Target: a carrier domain-containing protein from *Pseudoalteromonas rubra* (the sequence may be one domain of it): MKSEIENLPFYRVLCEAIENVQAESLSVFTSLESEDDLHNMSIQRLGLDSVQIFELVGNIEDLFSITLSDAQVFECKTLGELRSLCEENGVC

Starting nanobody, with residues numbered sequentially along the chain: QVQLVESGGGVVQAGGSLRLSCAASGSNFRPLNMAWYRQAPGNVRRLVAAIRSKSGFTNYEDSVRGRFTISRDNAENTVSLQMNSLKPEDTAIYYCNVSYRDLGERRLFRSWGQGTQVTVSS

Predicted complex (target, then binder):
């Protein structure tokens, strides 16, 4: 999965944003077997508290040059939903 | 890479105030998230307050909300924490934390300060 993530631009950048906040959270990606597993992964599996989510949103906004509503991010349950939210806000 | 210098810690009586300051220095970087953490003896380091450098949005630990105010000066790359109505349970080492983008490498980094002691006596 790690080499496949490098070919998925959104998730590659997302992993950089996560690593800055809590590198240990990246371990959940090593067991994934498909792109669908990645899209369906629950954000809660990252094990981030509310402060870390606040920082993650800021990292995402900077790395993608977009603005997100914290409320809309909070409503996302999966990484695929987070990707869709980012795409709706300008991520290519 | 980016170095952080904290100041403003000290000893104060309960009900008093202190202002912590943290200056980030380095070349060719942009701060993203700036924060203060604290660690009391025997405890883990925990967030006190955070501010997004660009938007100015803030987040506070519940126990300090209304008493502490985080602010930043983007021109000076400085984050400050105004601490009012201090209580003995606020006694801790306070650490500045800054996440930033290195504009040359185009990567995210995170730096911690050395810590400054705040002691609130009853």
């Amino acid at each position: 999965m790690k080499s496949e993530i490098e070919n998925l631009p959104f998730y590659r950048v997302l992993c950089e944003a996560i690593e800055n906040v809590q590198a240990e959270s990246l371990s959940v990606f090593t067991s994934l077997e498909s792109e669908d597993d990645l899209h369906n992964m629950s954000i809660q599996r990252l094990g981030l508290d509310s402060v870390q989510i606040f920082e993650l949103v800021g990292n995402i906004e900077d790395l993608f040059s977009i603005t997100l509503s914290d409320a809309q991010v909070f409503e996302c349950k999966t990484l695929g939903e987070l990707r869709s939210l980012c795409e709706e806000n300008g991520v290519c | 890479q980016v170095q952080l210098v904290e100041s403003g810690g000290g000893v104060v009586q309960a009900g008093g105030s202190l202002r912590l300051s943290c200056a980030a220095s380095g070349s060719n970087f942009r701060p993203l998230n700036m924060a203060w953490y604290r660690q009391a003896p025997g405890n883990v380091r925990r967030l006190v307050a955070a501010i997004r450098s660009k938007s100015g949005f803030t987040n506070y630990e519940d126990s300090v909300r209304g008493r502490f105010t985080i602010s930043r000066d983007n021109a000076e790359n400085t984050v400050s924490l105004q601490m009012n109505s201090l209580k003995p349970e606020d006694t801790a080492i306070y650490y500045c934390n800054v996440s930033y983008r290195d504009l040359g490498e185009r990567r995210l980094f995170r730096s911690w300060g050395q810590g400054t002691q705040v002691t609130v006596s009853s």

Every structure and every effect on binding described here was computed; none was measured in a laboratory.

## Trial 1: Ser99 to Thr

The first swap, Ser99 to Thr in CDR3, the third binding loop, left predicted binding about the same. Ser99 made only slight contact with the target's Asn20 and Asn59, and Thr99 did likewise. The two side chains are both small and carry a hydroxyl, which probably explains the small effect. Elsewhere, the binder's Phe57 gained contact with target Asp70, while Phe109 lost a backbone hydrogen bond to Asn20. The reference stayed the starting design.

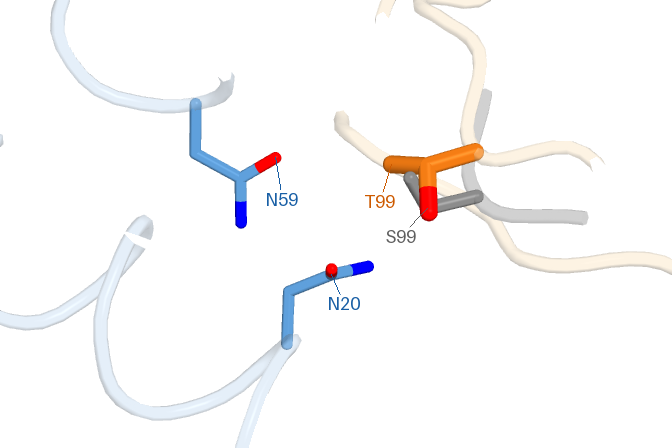
Ser99 to Thr, with the old side chain in gray, the new one in orange, and target residues Asn20 and Asn59 in blue. These views use one predicted model apiece and draw its polar contacts as dashes; the discussion ignores those that don't recur across predictions.

## Trial 2: Arg107 to Lys

Swapping Arg107 in CDR3 for Lys made no clear difference to predicted binding. Arg107 lay at the edge of the interface, just reaching the target's Glu16, and Lys107 sat there in much the same way. Both side chains are long and positively charged, so either should suit an acidic neighbor. The swap was not carried forward.

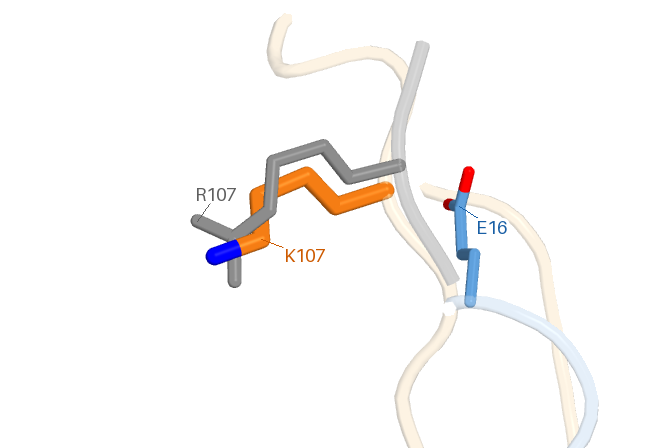
Arg107 to Lys, shown with target residue Glu16.

## Trial 3: Arg110 to Tyr

Arg110 to Tyr, also in CDR3, was predicted to impair binding. In the reference, the Arg110 side chain formed a salt bridge with the target's Glu55 and hydrogen bonds to both the backbone and the side chain of Asn20. The model could not place the Tyr110 variant reliably, so its new contacts cannot be read. Tyrosine is uncharged and cannot replace the salt bridge, which is a likely reason for the loss. The reference kept Arg110.

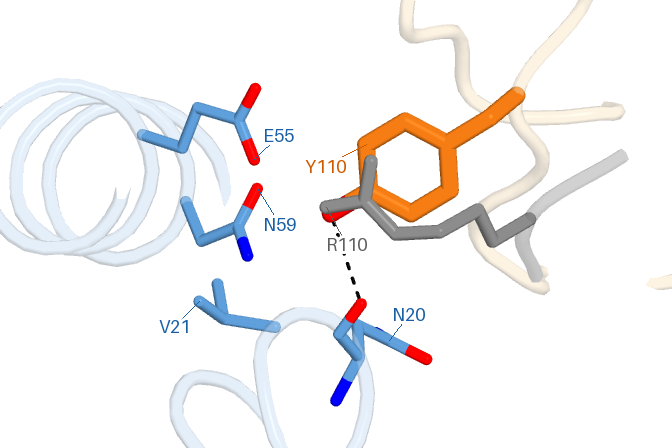
Arg110 to Tyr, shown with target residues Asn20, Val21, Glu55 and Asn59.

## Trial 4: Arg101 to Phe

With Arg101 in CDR3 swapped for Phe, predicted binding was stronger, and this design became the new reference. Arg101 had paired with the target's Asp62 through a salt bridge and a hydrogen bond to its backbone. Phe101 gave up both and rested against Leu63 instead, where a nonpolar ring plausibly suits a nonpolar neighbor.

Other contacts moved too. The binder's Leu32 reached Asn59, Lys54 touched Glu61, and Ser55 hydrogen-bonded to Glu61, while Asn33 lost its packing against Glu55 and Phe57 its contact with Phe54. The gain may therefore not belong to the ring alone.

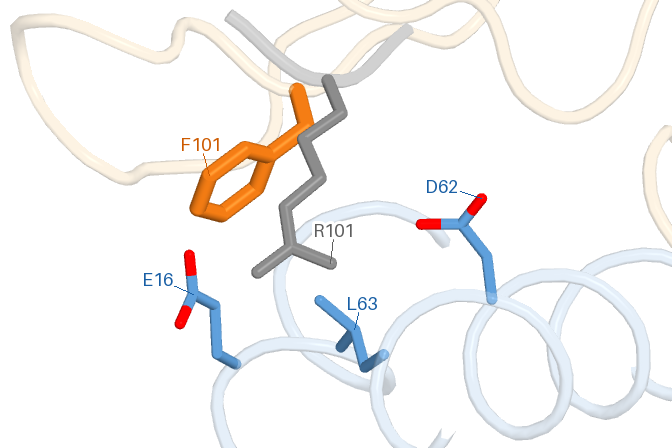
Arg101 to Phe, shown with target residues Glu16, Asp62 and Leu63.

## Trial 5: Asn33 to His

Asn33 to His, in CDR1, was predicted to impair binding severely. The Asn33 side chain hydrogen-bonded to the backbone of the target's Glu55 and to Asn59. No dependable pose emerged for the variant, so the fate of those bonds is unknown. Histidine is also polar, so its bulkier ring is the likelier problem. Asn33 stayed in the reference.

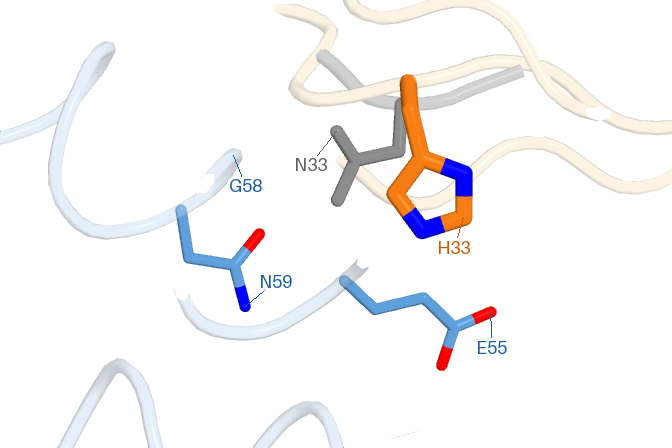
Asn33 to His, the variant laid onto the earlier design's pose, with target residues Glu55, Gly58 and Asn59.

## Trial 6: Ser99 to Phe

Position 99 came up again, this time with Ser99 swapped for Phe, and predicted binding was far weaker. Ser99 made just a light contact with the target's Asn20, so little was there to lose. The variant's pose was too uncertain to interpret. A large aromatic ring in place of a small side chain may simply have crowded this part of CDR3. The reference was unchanged.

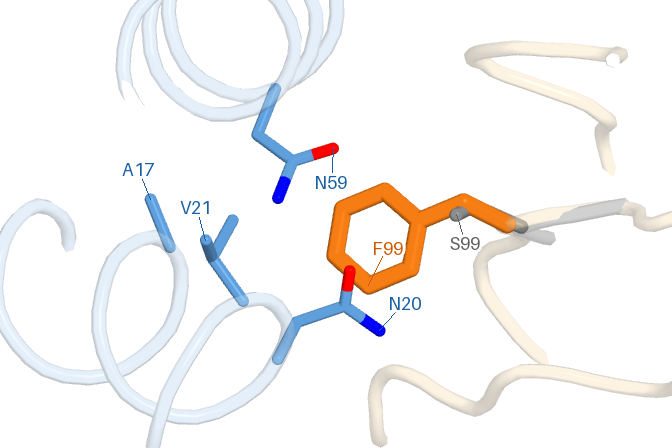
Ser99 to Phe, the variant laid onto the earlier design's pose, with target residues Ala17, Asn20, Val21 and Asn59.

## Trial 7: Leu32 to Ile

Leu32 to Ile, in CDR1, was predicted to improve binding, and it joined Phe101 in the reference. Leu32 had lain against the target's Asn59 and Asp62; Ile32 kept Asp62 and exchanged Asn59 for Gly58. Asn33 regained its packing on Glu55, and Phe57 its contact with Phe54, while Lys54 and Ser55 lost their contacts with Glu61.

Leucine and isoleucine are equally nonpolar and similar in size, so the difference is one of shape. The contacts, some gained and some lost, do not clearly account for the improvement.

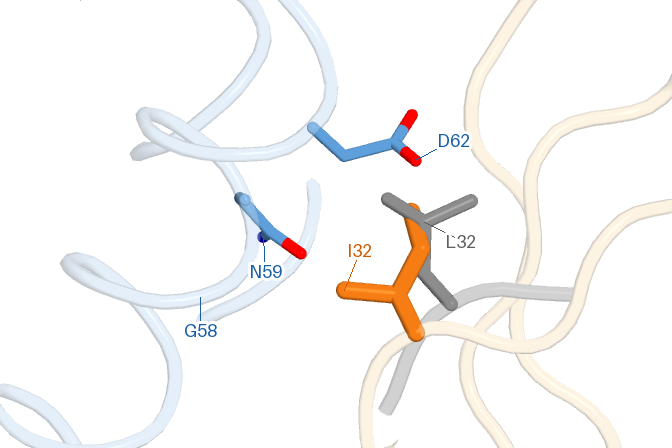
Leu32 to Ile, shown with target residues Gly58, Asn59 and Asp62.

## Trial 8: Ala50 to Val, Ser99 to Arg, Arg110 to Lys

These three swaps, one in CDR2 and two in CDR3, were made together, and predicted binding fell sharply. Ala50 had sat against the target's Phe54, Ser99 had lightly touched Asn20 and Asn59, and Arg110 had bonded to Asn20 and Glu55. The variant's pose could not be trusted. Lys110 keeps the positive charge, whereas Val50 and Arg99 both add bulk, but the trial cannot say which swap did the damage. None was kept.

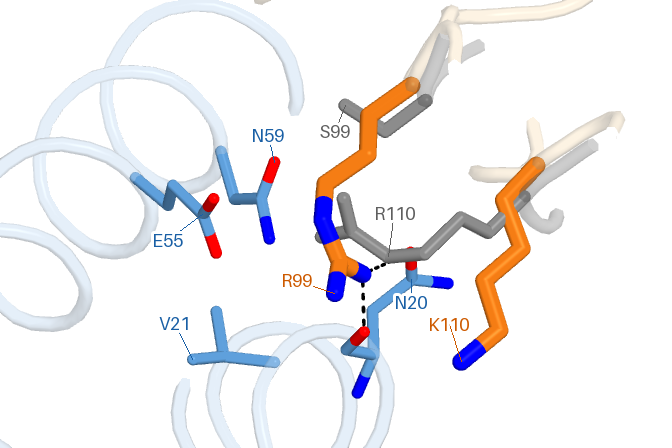
Ser99 to Arg and Arg110 to Lys, shown with target residues Asn20, Val21, Glu55 and Asn59.

## Trial 9: Phe101 to Arg

This swap put the original arginine back at position 101, and predicted binding was about the same. Arg101 recovered its salt bridge with the target's Asp62 and its hydrogen bond to that residue's backbone, and it also lay against Leu63, the residue Phe101 had been touching. A charged side chain can serve the acidic neighbor and an aromatic one the nonpolar neighbor, which may be why the two came out level here. The advantage Phe101 showed in trial 4 thus seems to depend on the rest of the design. The reference kept Phe101.

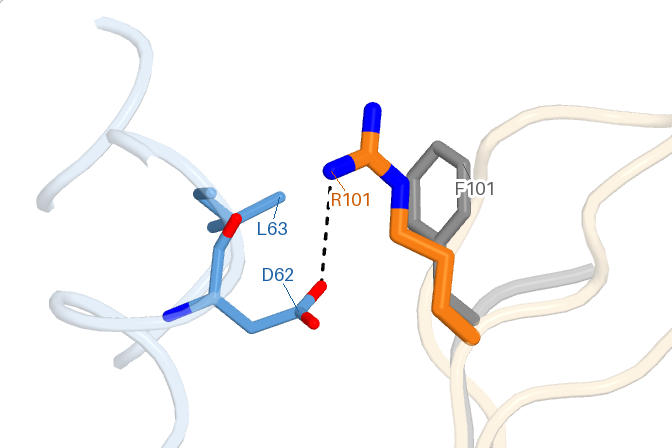
Phe101 to Arg, shown with target residues Asp62 and Leu63.

## Trial 10: Thr58 to Glu, Leu108 to Ala, Arg110 to Tyr

Together, these swaps in CDR2 and CDR3 made predicted binding much weaker. Thr58 had only brushed the target's Phe54. Leu108 lay among Glu16, Asn20, Asn59 and Leu63, with a backbone hydrogen bond to Glu16, and Arg110 held Asn20 and Glu55. The model gave no reliable placement for the variant. Arg110 to Tyr had already weakened predicted binding alone in trial 3, so it probably contributed; the shares of Glu58 and Ala108 are unknown. The reference did not change.

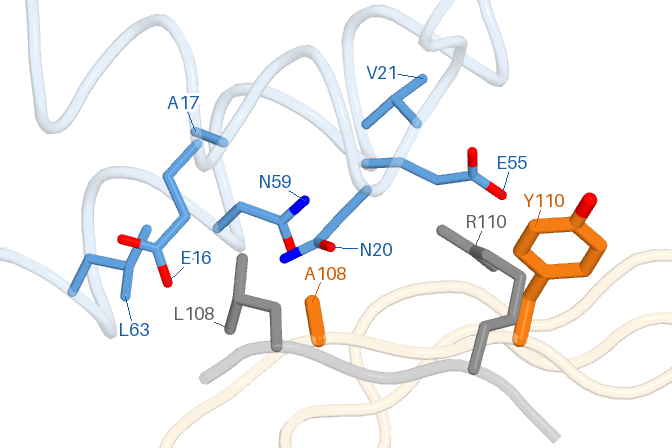
Leu108 to Ala and Arg110 to Tyr, shown with target residues Glu16, Ala17, Asn20, Val21, Glu55, Asn59 and Leu63.

## Trial 11: Ala50 to Tyr

Ala50 to Tyr, in CDR2, was predicted to impair binding by a wide margin. Ala50 sat against the target's Phe54. Two aromatic rings might seem a good match, but the variant had no pose firm enough to show one. Tyrosine is far larger than alanine, and the likely trouble is lack of room. Ala50 remained.

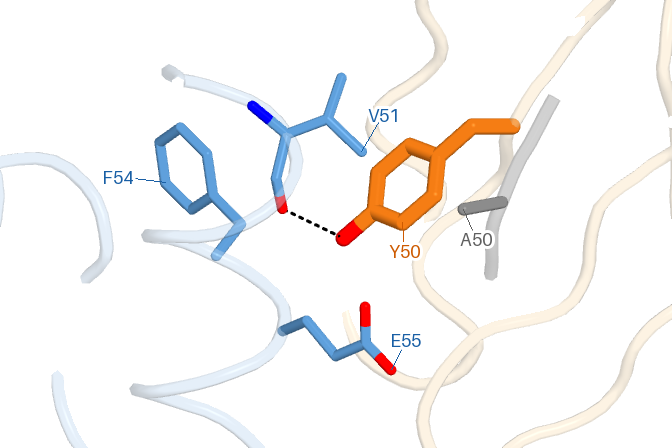
Ala50 to Tyr, shown with target residues Val51, Phe54 and Glu55.

## Trial 12: Ile51 to Pro

Next to it in CDR2, Ile51 was swapped for Pro, and predicted binding dropped heavily. Ile51 made only a passing contact with the target's Phe54, too little to explain so large a loss, and the variant's own contacts could not be resolved. Proline's ring stiffens the backbone, so the swap may have disturbed the loop itself. The reference kept Ile51.

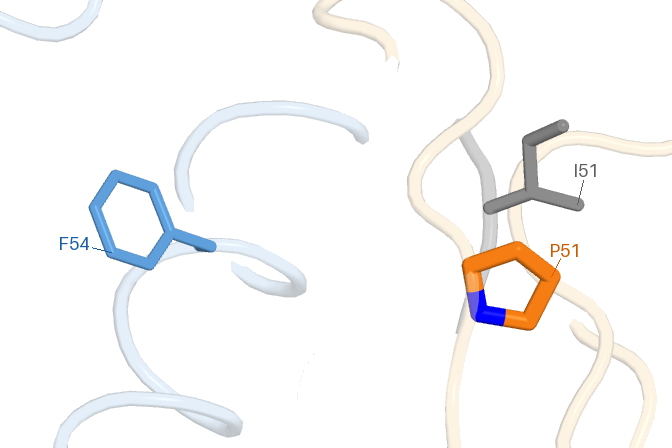
Ile51 to Pro, shown with target residue Phe54.

## Trial 13: Arg52 to Ala, Thr58 to Lys, Phe109 to Met

This trio, two swaps in CDR2 and one in CDR3, left predicted binding far weaker. Arg52 had the most at stake: salt bridges with the target's Glu61 and Asp70, a hydrogen bond to the backbone of Phe54, and packing against Phe54 and Val57. Thr58 touched Phe54 slightly, and Phe109 contributed a backbone hydrogen bond to Asn20. The variant's pose was unreliable. Alanine cannot form salt bridges, which makes Arg52 a reasonable suspect, but no trial tested it alone. All three swaps were dropped.

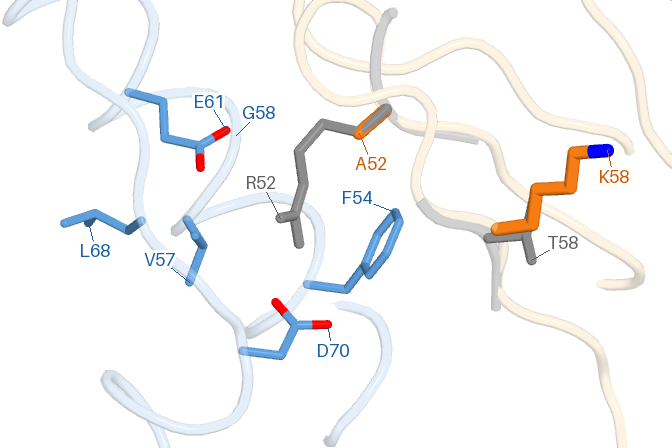
Arg52 to Ala and Thr58 to Lys, the variant laid onto the earlier design's pose, with target residues Phe54, Val57, Gly58, Glu61, Leu68 and Asp70.

## Trial 14: Arg30 to Leu, Asn97 to Ser, Leu108 to Phe

Swapped together, these residues of CDR1 and CDR3 gave much weaker predicted binding. Arg30 had formed a salt bridge with the target's Asp62; Leu30 merely lay against Asp62 and Met1. Asn97 lost its faint contact with Glu55. Phe108 kept Leu108's neighbors and added Ala17, but the backbone hydrogen bond to Glu16 was gone, as was Arg110's hydrogen bond to the Asn20 side chain.

Ile32 gained contact with Asn59, and Phe101 with Ile5. Losing a charge beside Asp62 may have mattered, though the three effects cannot be separated. The reference stood.

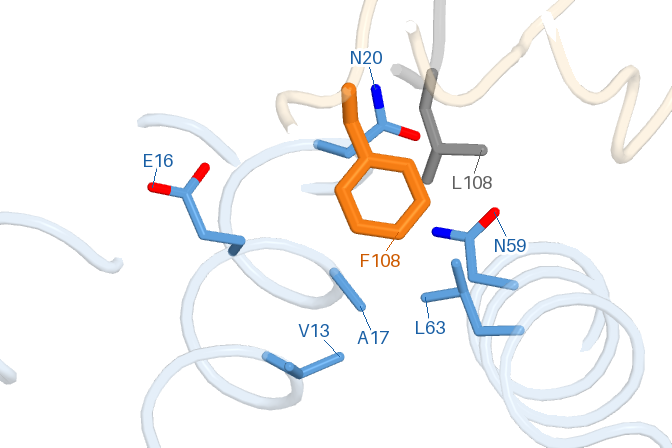
Leu108 to Phe, shown with target residues Val13, Glu16, Ala17, Asn20, Asn59 and Leu63.

## Trial 15: Asn33 to Ala, Glu105 to Leu, Arg107 to Lys

This combination was predicted to improve binding, and all three swaps entered the reference. Ala33 gave up Asn33's hydrogen bonds to the Glu55 backbone and Asn59, and met the target's Phe54 instead. Position 105 had no steady target contact before or after, and Lys107 touched Asn20 lightly where Arg107 had touched Glu16.

The whole pose shifted. Lys54 gained a salt bridge with Glu61 and a hydrogen bond to Thr67, and Arg52 met Asp70 but lost its hydrogen bond to the Phe54 backbone and its contact with Val57. Ile32 left Asp62. A small nonpolar residue beside Phe54 is a plausible benefit, but the trial does not isolate it. Arg107 to Lys alone had changed little in trial 2.

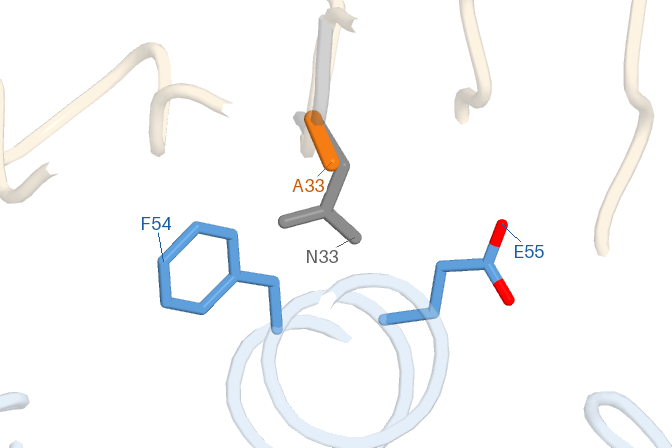
Asn33 to Ala, the old binder laid onto the new pose, with target residues Phe54 and Glu55.

## Trial 16: Ala50 to Gly

Ala50 to Gly was predicted to weaken binding greatly. Gly50 kept only a trace of Ala50's contact with the target's Phe54, and the pose shifted. Lys54 lost both its salt bridge with Glu61 and its hydrogen bond to Thr67, and Arg52 came away from Asp70. New contacts, from Ile32 to Asp62, Tyr37 to Glu55 and Arg52 to Val57, did not make up for this in the prediction. Glycine has no side chain to offer Phe54, a likely part of the reason. Ala50 stayed.

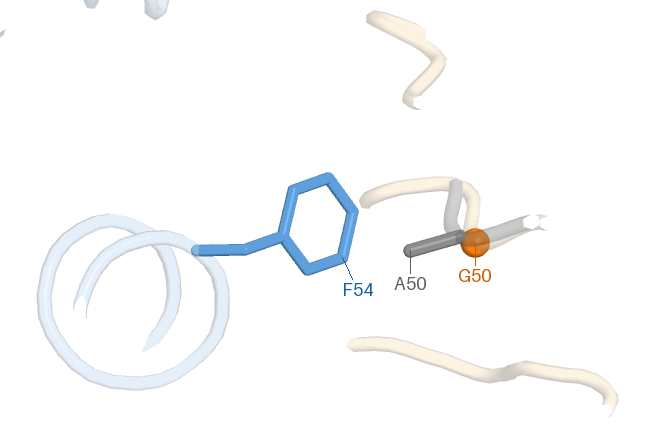
Ala50 to Gly, the old binder laid onto the new pose, with target residue Phe54.

## Trial 17: Ser99 to Gly

With Ser99 swapped for Gly, predicted binding was far weaker. In the shifted pose of the reference, Ser99 hydrogen-bonded to the target's Glu55 and rested against it; Gly99 only grazed that residue. Nearby, Phe101 lost contact with Asn59, and Arg106 lost its salt bridge with Glu16 and its backbone hydrogen bond to Asn20. Glycine has no hydroxyl to offer Glu55, which probably contributed. The reference kept Ser99.

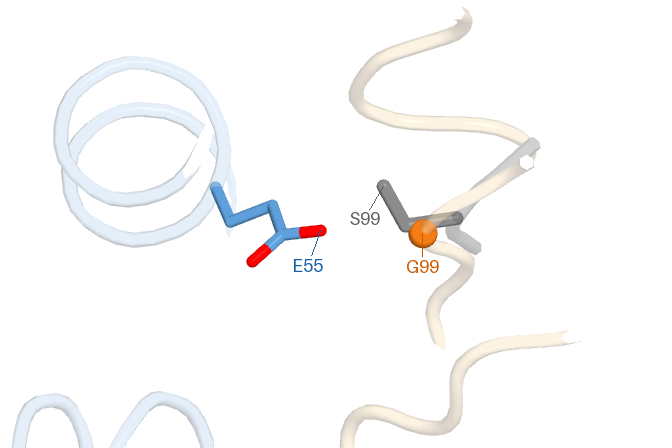
Ser99 to Gly, shown with target residue Glu55.

## Trial 18: Gly104 to Asp

Gly104 to Asp, in CDR3, was predicted to impair binding strongly, although position 104 had no steady target contact before or after. The pose shifted, and Lys54 lost its bonds to the target's Glu61 and Thr67, while Arg52 lost contact with Asp70. Arg30 and Ile32 moved against Asp62, and Tyr37 hydrogen-bonded to Glu55. Position 104's own contacts do not explain the result; a bulkier, charged residue may have altered the loop. The swap was rejected.

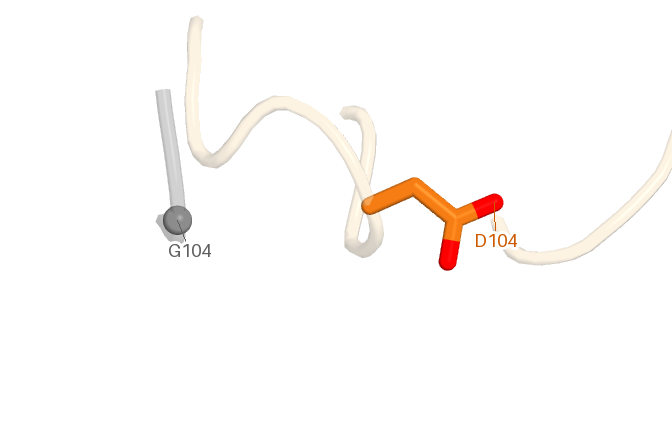
Gly104 to Asp, the old binder laid onto the new pose, with no target residue close enough to be drawn.

## The final design

The best design overall was the reference from trial 15, which carries Leu32 to Ile, Asn33 to Ala, Arg101 to Phe, Glu105 to Leu and Arg107 to Lys. Its predicted binding was far stronger than the starting design's, and its modelled interface is held with moderate confidence.

Final nanobody: QVQLVESGGGVVQAGGSLRLSCAASGSNFRPIAMAWYRQAPGNVRRLVAAIRSKSGFTNYEDSVRGRFTISRDNAENTVSLQMNSLKPEDTAIYYCNVSYFDLGLRKLFRSWGQGTQVTVSS

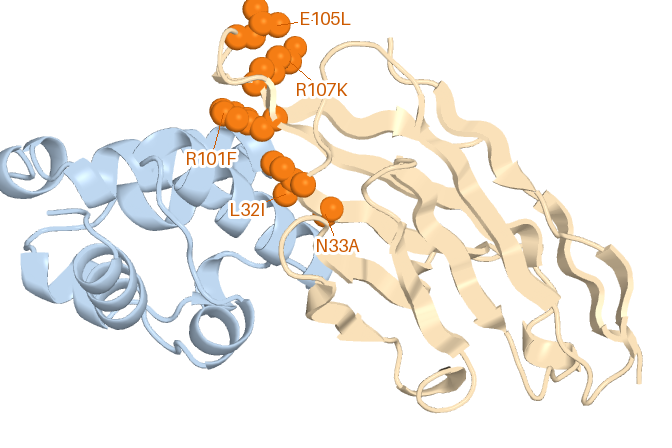
The whole final complex, with the target in pale blue, the binder in pale orange, and the side chains that differ from the start as orange spheres.

## What this target wants from a binder

The predictions favor a binder that meets two features of this largely helical site: the exposed ring of Phe54 and the acidic residues around it.

Beside Phe54, position 50 needs a small nonpolar side chain. Alanine served, glycine and tyrosine each did much worse, and valine failed only in company. Position 33 also seems to favor something small: histidine did badly, while alanine came in with a successful trio. Isoleucine was preferred to leucine at position 32.

For the acidic residues, the predictions favor positive charge. Arg110 pairs with Glu55, and tyrosine there was worse. Arg52 pairs with Glu61 and Asp70, and Arg30 with Asp62; both were replaced only within losing groups, so their importance is likely but unproven. Lys54 with Glu61 and Arg106 with Glu16 look useful, but neither was swapped. Position 101 is more flexible, since phenylalanine and arginine came out level in the later comparison.

Position 99 calls for a small hydroxyl side chain. Threonine matched serine in the starting design, though it was not retested in the final pose, while phenylalanine and glycine were both much worse.

The predictions also warn against proline at position 51 and aspartate at 104. Neither original residue touched the target much, so a residue can matter without being a major contact.